# Shaping a nanobody against a phage XkdN-like protein

The target is a phage XkdN-like protein from Peptostreptococcaceae, possibly just one domain of it: MARNMEVITIEDILKRKEFFKNKKKEIKKLYVKSIDACIVVEKPDKELLFDVQEMDEEFADSYLVYECLKEPNLHSPEVLEAFKDKIKEPTDILFEIFDTFEVADIARKLVAMSGYDGVEEVEELKK

The starting binder is a nanobody of 113 residues: DVQLQASGGGSVQAGGSLRLSCVASQNISNFAFMGWYRQVPGSQRERVALIYKDTLLYAGSVEGRFTISRDNAKNSIYLQMNNLKPEDSAVYYCRAFRLREYWGQGTQVTVSS

The predicted pose of the binder on its target:
């Protein structure tokens, strides 16, 4: 697939308003091996990413995943009630469903949705 | 840095009521979650009640008897404890989380039979 090597203009941006609106609300379907099922996550917003970078390590991944996981909906009162006696806080629900490193893997996917490694220099690439 | 000041503990006979308060040194609307935990000597702290956004969580042992609430204008959360039982006796701690967890100093609740 050929890349568009043209420099984007303000006019291009304005013509593509719906694309940029959808880019902010991107969702993805992820397969999780241990449960043999898919989940749906939403791209984290900038404020959430900033907060996660400042969090203590033990909370960062689970908070990010919990905030961005759309399906299954772990925020519903029915789900929280079902797990209430197994958890100290809502984010603990993740570890009733996912293995520890799966939560870390999902968190890495969420960061990647936000453009990690998505920028490349041209003309000086070594590859 | 965030400081949490818990108060309202005391001694009461079974069937009585108490209201705990926790005042934060910063705007509580900034916290991801806030709640009340309790501890008896020799045990781990257990969650009594917690606020996460618009969702309230209660321990099964207190559901229907305890109510957590917050007042953003006063930077406070409260725990209304009704129909108290001797097994509710513990040190009650408020907890808040934003970027890291913060704990209050605790307030003793003693319920006599």
């Amino acid at each position: 697939m050929a890349r568009n090597m043209e420099v984007i203009t303000i006019e291009d941006i304005l013509k593509r308003k719906e694309f940029f609106k959808n880019k902010k609300k991107e969702i993805k379907k992820l397969y999780v091996k241990s449960i043999d099922a898919c989940i749906v996550v939403e791209k984290p917003d900038k404020e959430l990413l900033f907060d996660v970078q400042e969090m203590d390590e033990e909370f960062a991944d689970s908070y990010l995943v919990y905030e961005c996981l759309k399906e299954p909906n772990l925020h519903s009162p029915e789900v929280l009630e079902a797990f209430k006696d197994k958890i100290k806080e809502p984010t603990d629900i993740l570890f009733e469903i996912f293995d520890t490193f799966e939560v870390a893997d999902i968190a890495r996917k969420l960061v990647a949705m936000s453009g990690y490694d998505g920028v490349e220099e041209v003309e000086e690439l070594k590859k | 840095d965030v400081q949490l000041q818990a108060s309202g503990g005391g001694s009461v006979q079974a069937g009585g009521s108490l209201r705990l308060s926790c005042v934060a040194s910063q705007n509580i609307s900034n916290f991801a979650f806030m709640g009340w935990y309790r501890q008896v000597p020799g045990s781990q702290r257990e969650r009594v009640a917690l606020i996460y956004k618009d969702t309230l969580l209660y321990a099964g042992s207190v559901e229907g008897r305890f109510t957590i609430s917050r007042d953003n204008a006063k930077n406070s959360i409260y725990l209304q404890m009704n129909n108290l039982k001797p097994e509710d006796s513990a040190v009650y701690y408020c907890r808040a989380f934003r970027l890291r967890e913060y704990w209050g100093q605790g307030t003793q609740v003693t319920v006599s039979s």

The site mixes helices and loops. The target's M55 and F59 lie under the binder's CDR3, with acidic D51 and E54 nearby. Target Y63 meets CDR1, while Y66, H75, L80 and P90 meet CDR2. Target E67, K84 and E89 form salt bridges with the binder.

Every structure here is a prediction, and every verdict on binding is inferred from those structures without measurement. Numbering runs sequentially along each chain and follows no antibody scheme. Each mutant is built on, and compared with, the best design so far, the incumbent.

## CDR1 and the target's tyrosines

The binder's A32 touches only target Y63, so what does A32W do? Predicted affinity increases, and W32 is carried forward. The tryptophan packs against target Y63, Y66, E67, P90 and T91 and hydrogen bonds to E67. It probably fills space that alanine left empty, with a broad ring for packing and an NH suited to the acid.

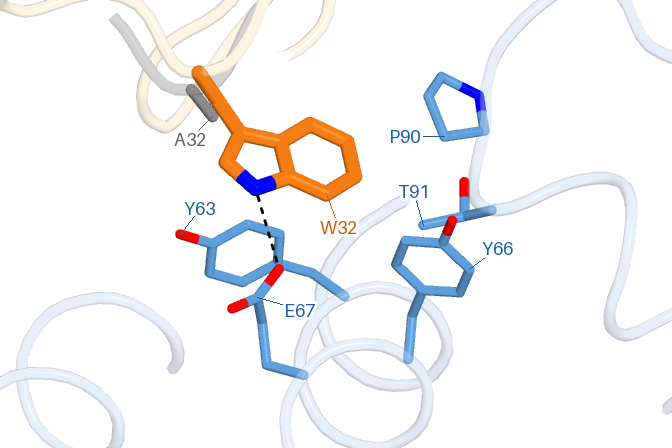
A32W is shown with target Y63, Y66, E67, P90 and T91, with the old side chain gray, the new one orange and target residues blue. In every panel, a dashed line is a polar contact in that particular model; a bond that most other predictions lack is treated as absent in the text.

## Where the loops meet the target

Binder L57 rests on target L80, and binder F97 on target F59. How does L57F+F97I fare? Predicted affinity decreases sharply. Both new residues keep those partners, and F57 adds target P90, but binder W32 loses its hold on Y66, E67 and P90. The swaps stay hydrophobic, so shape may be the difficulty.

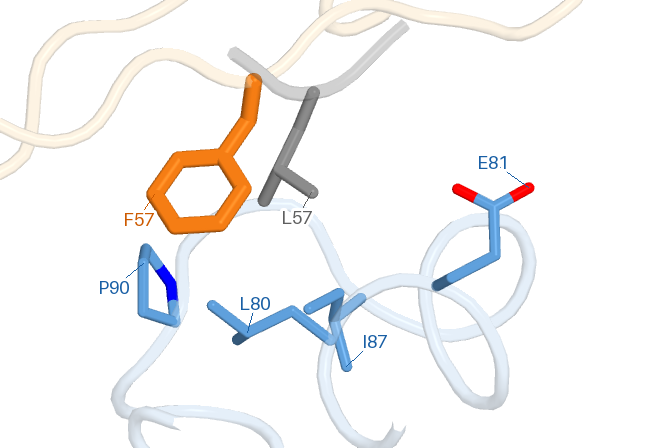
L57F is shown beside target L80, E81, I87 and P90.

What about Y52L+R98Y? Binder Y52 packs on target Y66, L80 and P90 and hydrogen bonds to E67 and H75, while binder R98 pairs with target D51. The result is a large decrease in predicted affinity. L52 keeps only Y66 and P90, and Y98 merely grazes D51. Lost ring packing and a lost salt bridge are both plausible causes.

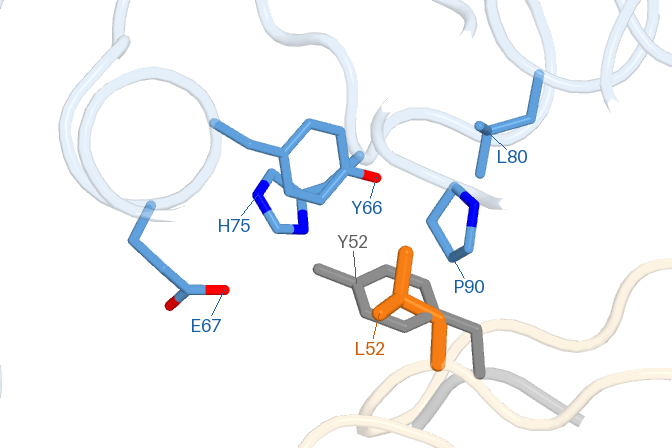
Y52L is drawn with target Y66, E67, H75, L80 and P90.

Binder F33 lies on target E89 and P90, and F97 still lies on target F59. Where does F33E+F97L lead? Predicted affinity is about the same, and the incumbent stays. L97 keeps F59, but E33 puts a negative charge beside E89, and W32 again loses Y66, E67 and P90. New packing elsewhere may compensate, though the contacts offer no clear explanation.

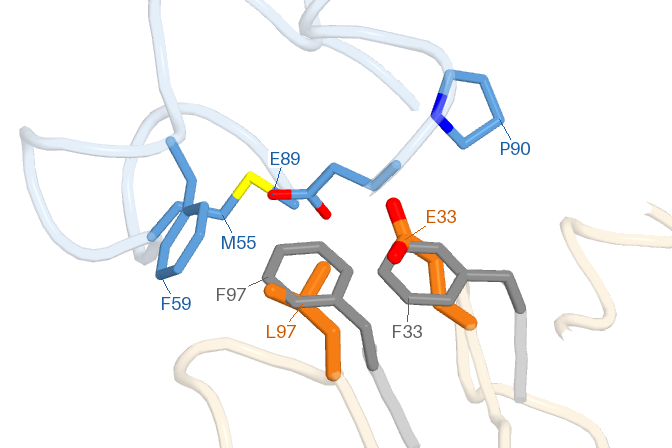
F33E+F97L is shown with target M55, F59, E89 and P90.

What happens with L57Y+R100H, when L57 packs on target L80 and R100 only brushes target D56? Predicted affinity decreases steeply. Y57 reaches L80 and I87, and H100 gains packing and a hydrogen bond with D56, so new contacts alone promise little. W32 shifts too, but the previous mutant tolerated similar losses. A ring at binder position 57 is one suspect.

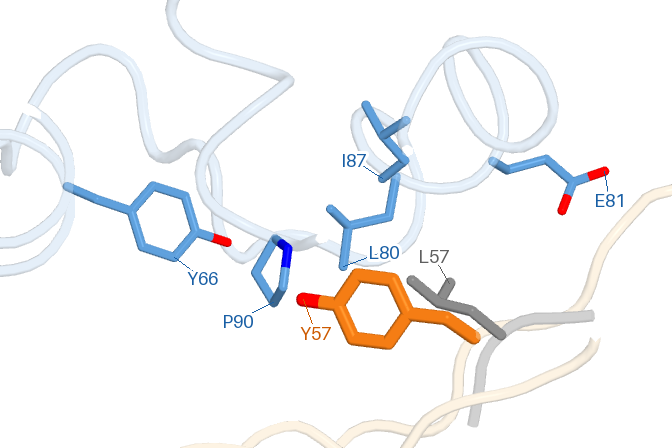
L57Y is drawn among target Y66, L80, E81, I87 and P90.

And L57T+R95T, which replaces that leucine on target L80 along with the arginine paired with target E89? Predicted affinity decreases greatly, and the binder has no reliable modelled position. Threonine offers less hydrophobic surface than leucine and none of arginine's charge, so either swap could be responsible.

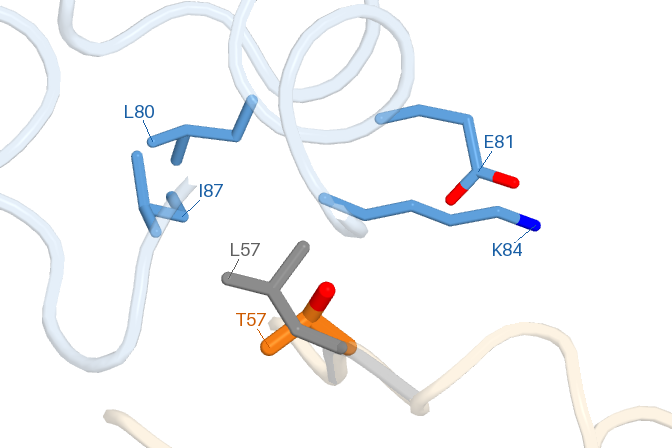
L57T is overlaid on the incumbent's pose, near target L80, E81, K84 and I87.

## CDR2 and the surface around target L80

Binder Y52 hydrogen bonds to target E67 and H75 as it packs, and binder E101 sits near the like charge of target E58. What follows from Y52F+E101T? Predicted affinity increases, and both swaps join the incumbent. F52 retains target Y66, L80 and P90, binder K53 picks up a hydrogen bond to H75, and T101 grazes target F59. Relief of charge repulsion may help, as may having no hydroxyl to bury.

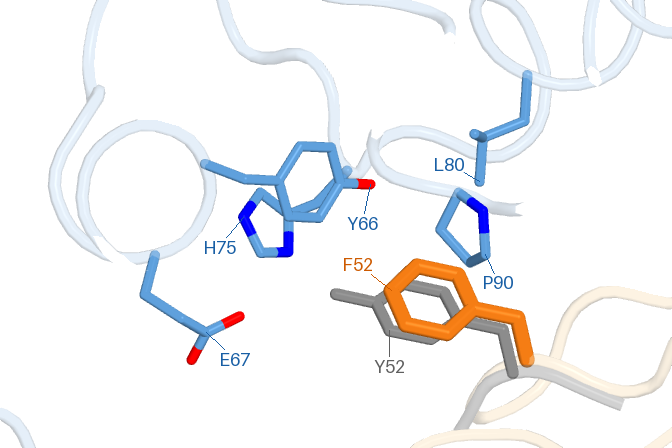
Y52F is shown with target Y66, E67, H75, L80 and P90.

Binder N30 has no steady partner, and binder T55 packs on target L80. How does N30D+T55I compare? Again predicted affinity increases, and both are kept. D30 makes no lasting contact either, while I55 packs on target P77. Isoleucine plausibly suits the nonpolar proline ring, but a contribution from D30 cannot be excluded.

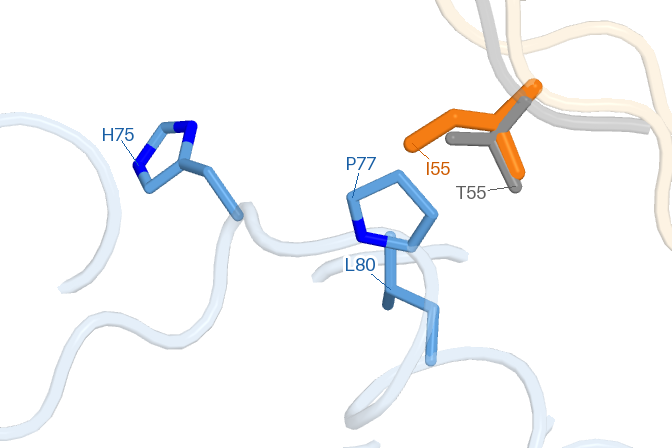
T55I is drawn beside target H75, P77 and L80.

Binder F52 now packs on target Y66, L80 and P90. What if F52Y puts the hydroxyl back? A large decrease in predicted affinity follows. Y52 keeps those partners and even hydrogen bonds to target H75. This lone swap isolates the hydroxyl, whose bond may fail to repay the cost of shedding water. It also suggests that Y52F contributed to the earlier gain.

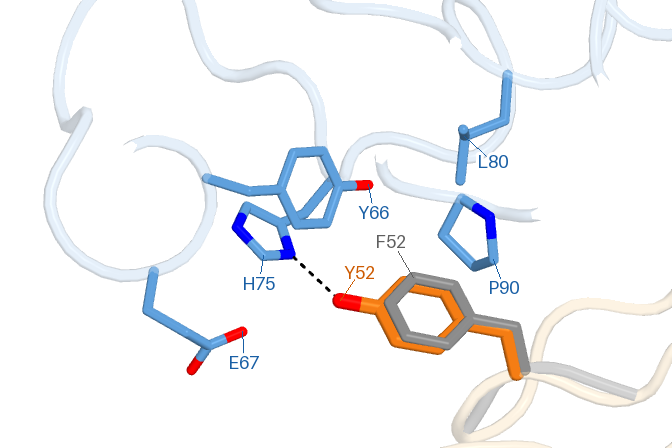
F52Y is shown with target Y66, E67, H75, L80 and P90.

## Across CDR1, CDR2 and CDR3

Binder W32 spans target Y63, Y66, E67, P90 and T91, and F97 now covers target M55 and F59. What comes of W32I+F97T? Predicted affinity decreases heavily. I32 reaches only Y63, T97 reaches only F59, and CDR2 loses contacts with target H75, P77 and L80. The smaller side chains probably leave too much surface uncovered.

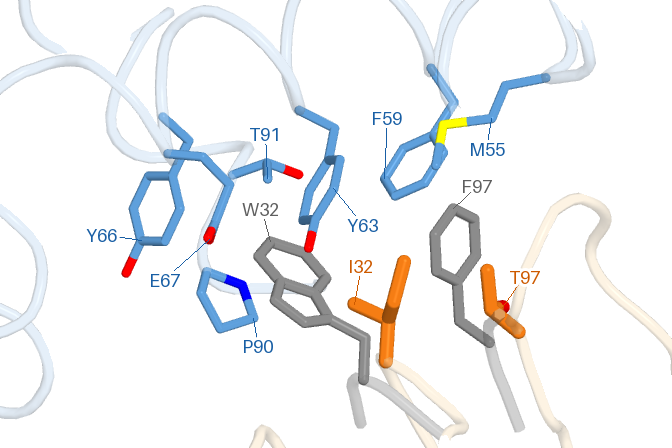
W32I+F97T is drawn with target M55, F59, Y63, Y66, E67, P90 and T91.

In this incumbent, binder L57 packs on target L80, K84 and I87. What does L57F do alone? Predicted affinity decreases by a wide margin. F57 keeps K84 and I87 but loses L80, and binder K53 loses its bond to target H75. A rigid ring seems to fit this spot less well than leucine, which could also explain the earlier aromatic mutants here.

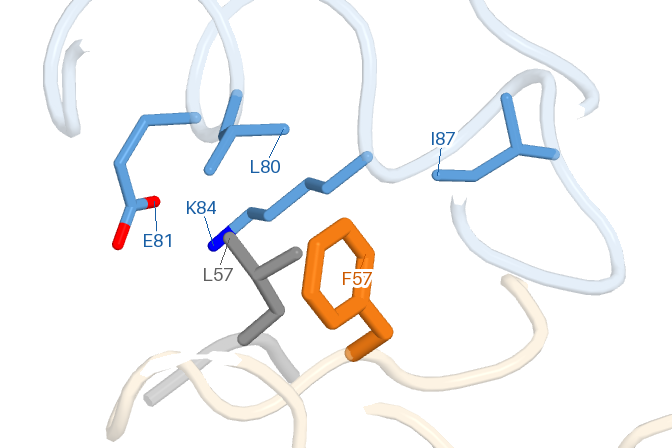
L57F is shown beside target L80, E81, K84 and I87.

How about F33I+L57I, replacing the ring on target E89 and P90 and the leucine on target L80, K84 and I87? Predicted affinity decreases sharply, with no trustworthy arrangement of the complex. Isoleucine branches closer to the backbone than either original residue and may pack differently, but the two swaps cannot be separated.

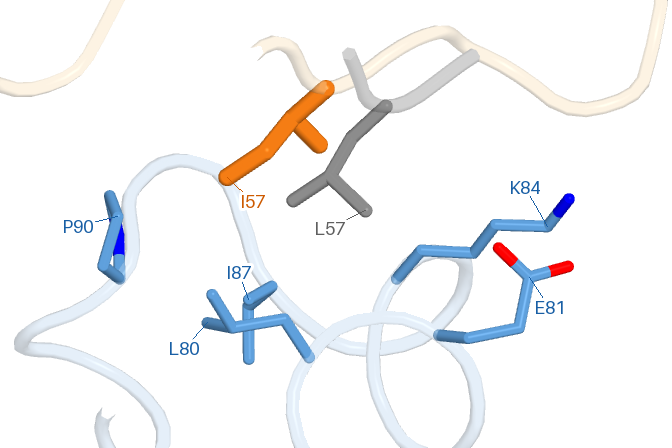
L57I is drawn with target L80, E81, K84, I87 and P90.

Binder W32 lies against the target's tyrosines, and binder L99 packs on target D51 and M55. Where does W32R+L99S leave us? The decrease in predicted affinity is large. R32 leaves the tyrosines for a salt bridge with D51, while S99 keeps D51, loses M55 and hydrogen bonds to target E54. These polar contacts, competing with water, probably cannot replace the lost packing.

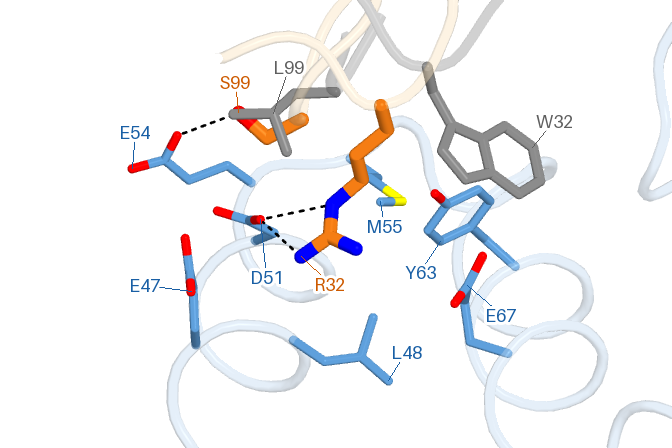
W32R+L99S is shown with target E47, L48, D51, E54, M55, Y63 and E67.

Binder I55 sits on target P77, and T101 just reaches target F59. What is the effect of I55N+T101L? Predicted affinity decreases substantially. L101 packs on F59, but N55 trades P77 for target L80, and binder F52 and K53 lose L80 and H75 respectively. A polar amide may suit this nonpolar patch poorly, although L101 could share the blame.

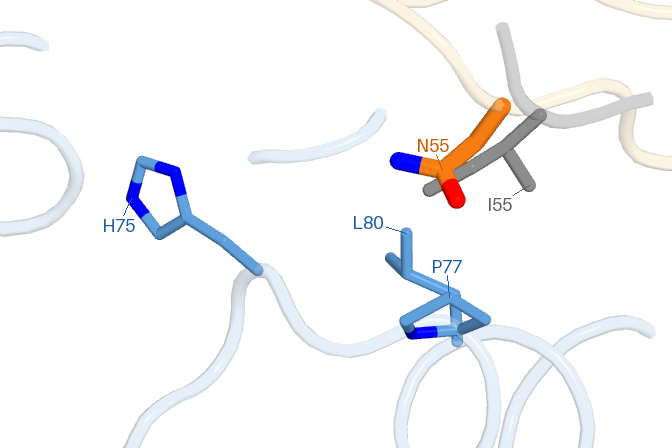
I55N is drawn beside target H75, P77 and L80.

Binder F33 packs on target E89 and P90. What does a hydroxyl do here, in F33Y? Predicted affinity is essentially unchanged, so F33 stays. Y33 keeps the packing and adds a hydrogen bond to E89, which perhaps only replaces bonds to water.

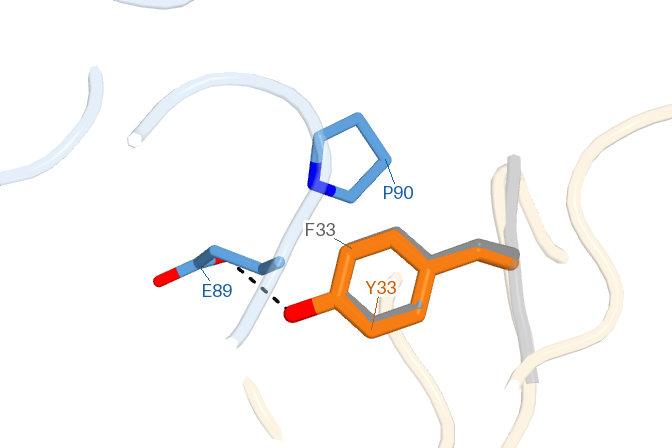
F33Y is shown with target E89 and P90.

What of F52L+Y58F, where binder F52 covers target Y66, L80 and P90 and binder Y58 skims target K84 and D85? Predicted affinity decreases strongly. L52 holds only P90, F58 grazes only K84, and binder K53 loses target H75. Leucine is probably too small to bridge this patch, though both mutants with L52 carry another swap.

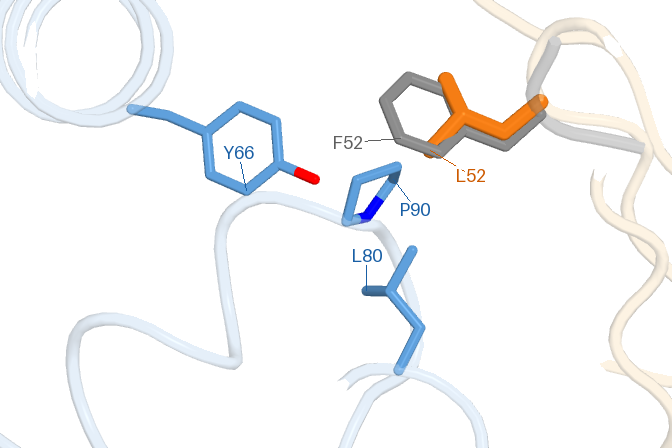
F52L is drawn with target Y66, L80 and P90.

Binder F97 packs on target M55 and F59, while R100 has only a glancing contact with target D56. How does F97Y+R100G turn out? Predicted affinity decreases greatly, and the modelled complex is too uncertain to read. A hydroxyl might sit badly on that hydrophobic patch, or glycine might loosen CDR3.

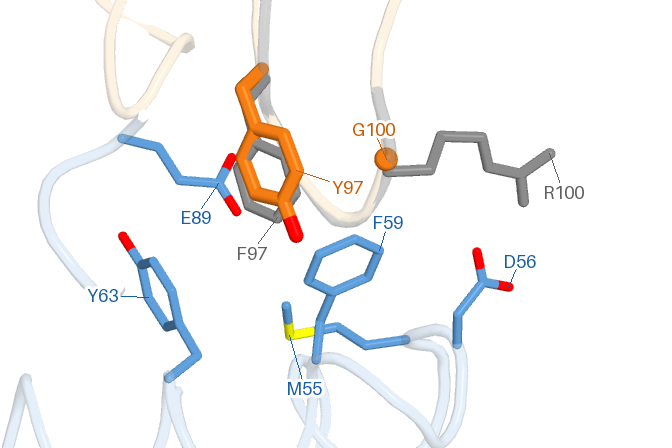
F97Y+R100G is shown with target M55, D56, F59, Y63 and E89.

## Around the target's I87 to P90 stretch

Binder L56 hardly reaches target E81, and binder R95 forms a salt bridge with target E89. What does L56N+R95Y bring? There is a steep decrease in predicted affinity, and no dependable pose emerges. Both mutants lacking R95 behave this way, which suggests that its charge matters, though neither changes it alone.

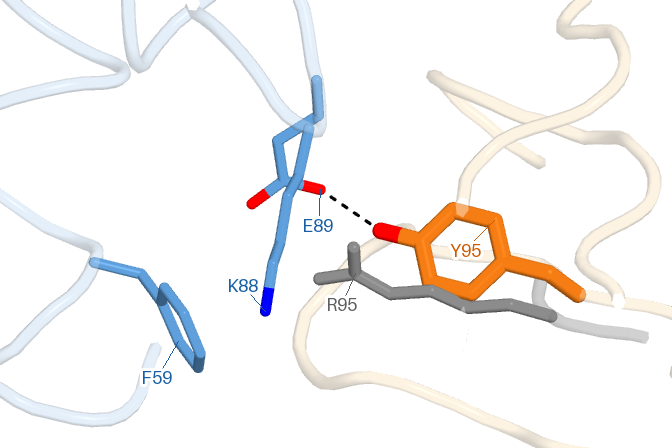
R95Y is drawn beside target F59, K88 and E89.

Binder L50 packs on target P90, and binder A59 lightly touches target D85. What happens with L50F+A59V? Predicted affinity increases, and both swaps are kept. F50 spreads across target I87, E89 and P90, V59 grazes K84 and D85, and binder L57 gains target E81. The wider ring is a likely source of the gain, but valine's share is unknown.

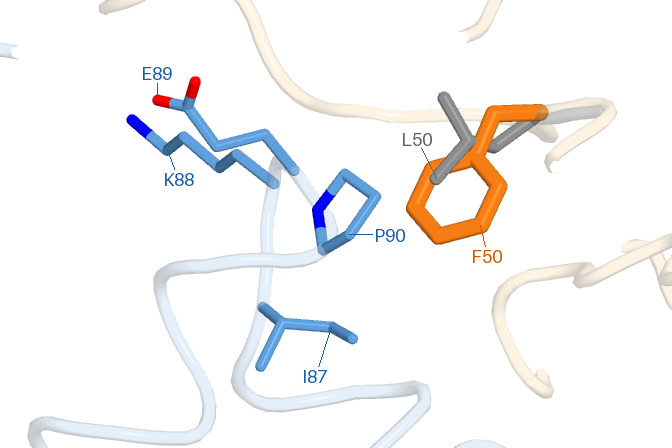
L50F is shown with target I87, K88, E89 and P90.

## What this target asks of a binder

The best design carries N30D+A32W+L50F+Y52F+T55I+A59V+E101T. Its predicted affinity is far higher than the starting binder's, and its interface is modelled with confidence: DVQLQASGGGSVQAGGSLRLSCVASQNISDFWFMGWYRQVPGSQRERVAFIFKDILLYVGSVEGRFTISRDNAKNSIYLQMNNLKPEDSAVYYCRAFRLRTYWGQGTQVTVSS

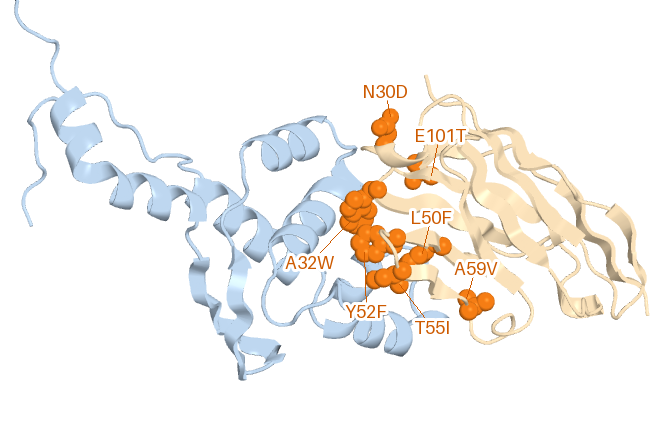
The final complex has the target in pale blue and the binder in pale orange, with side chains that differ from the start as orange spheres.

The predictions favor aromatic packing around target P90. That means tryptophan at binder position 32 against the target's tyrosines, phenylalanine at 52 across Y66 and L80, and, less certainly, phenylalanine at 50 on I87. Binder position 33 accepts phenylalanine or tyrosine. Beside this core, they favor leucine at binder position 57 and, on evidence from paired swaps, isoleucine at 55 against target P77 and L80.

In CDR3, the favored design keeps F97 and L99 on the target's M55 and F59 patch, R95 and R98 opposite target E89 and D51, and no acid at 101. Its framework also hydrogen bonds to the target's K84 to K88 stretch, where the binder's partners are largely untested.

The predictions argue most directly against a hydroxyl on the binder's F52 and a ring at position 57. They also caution against replacing W32 or R95, and against trading well-fitted packing for an extra polar contact.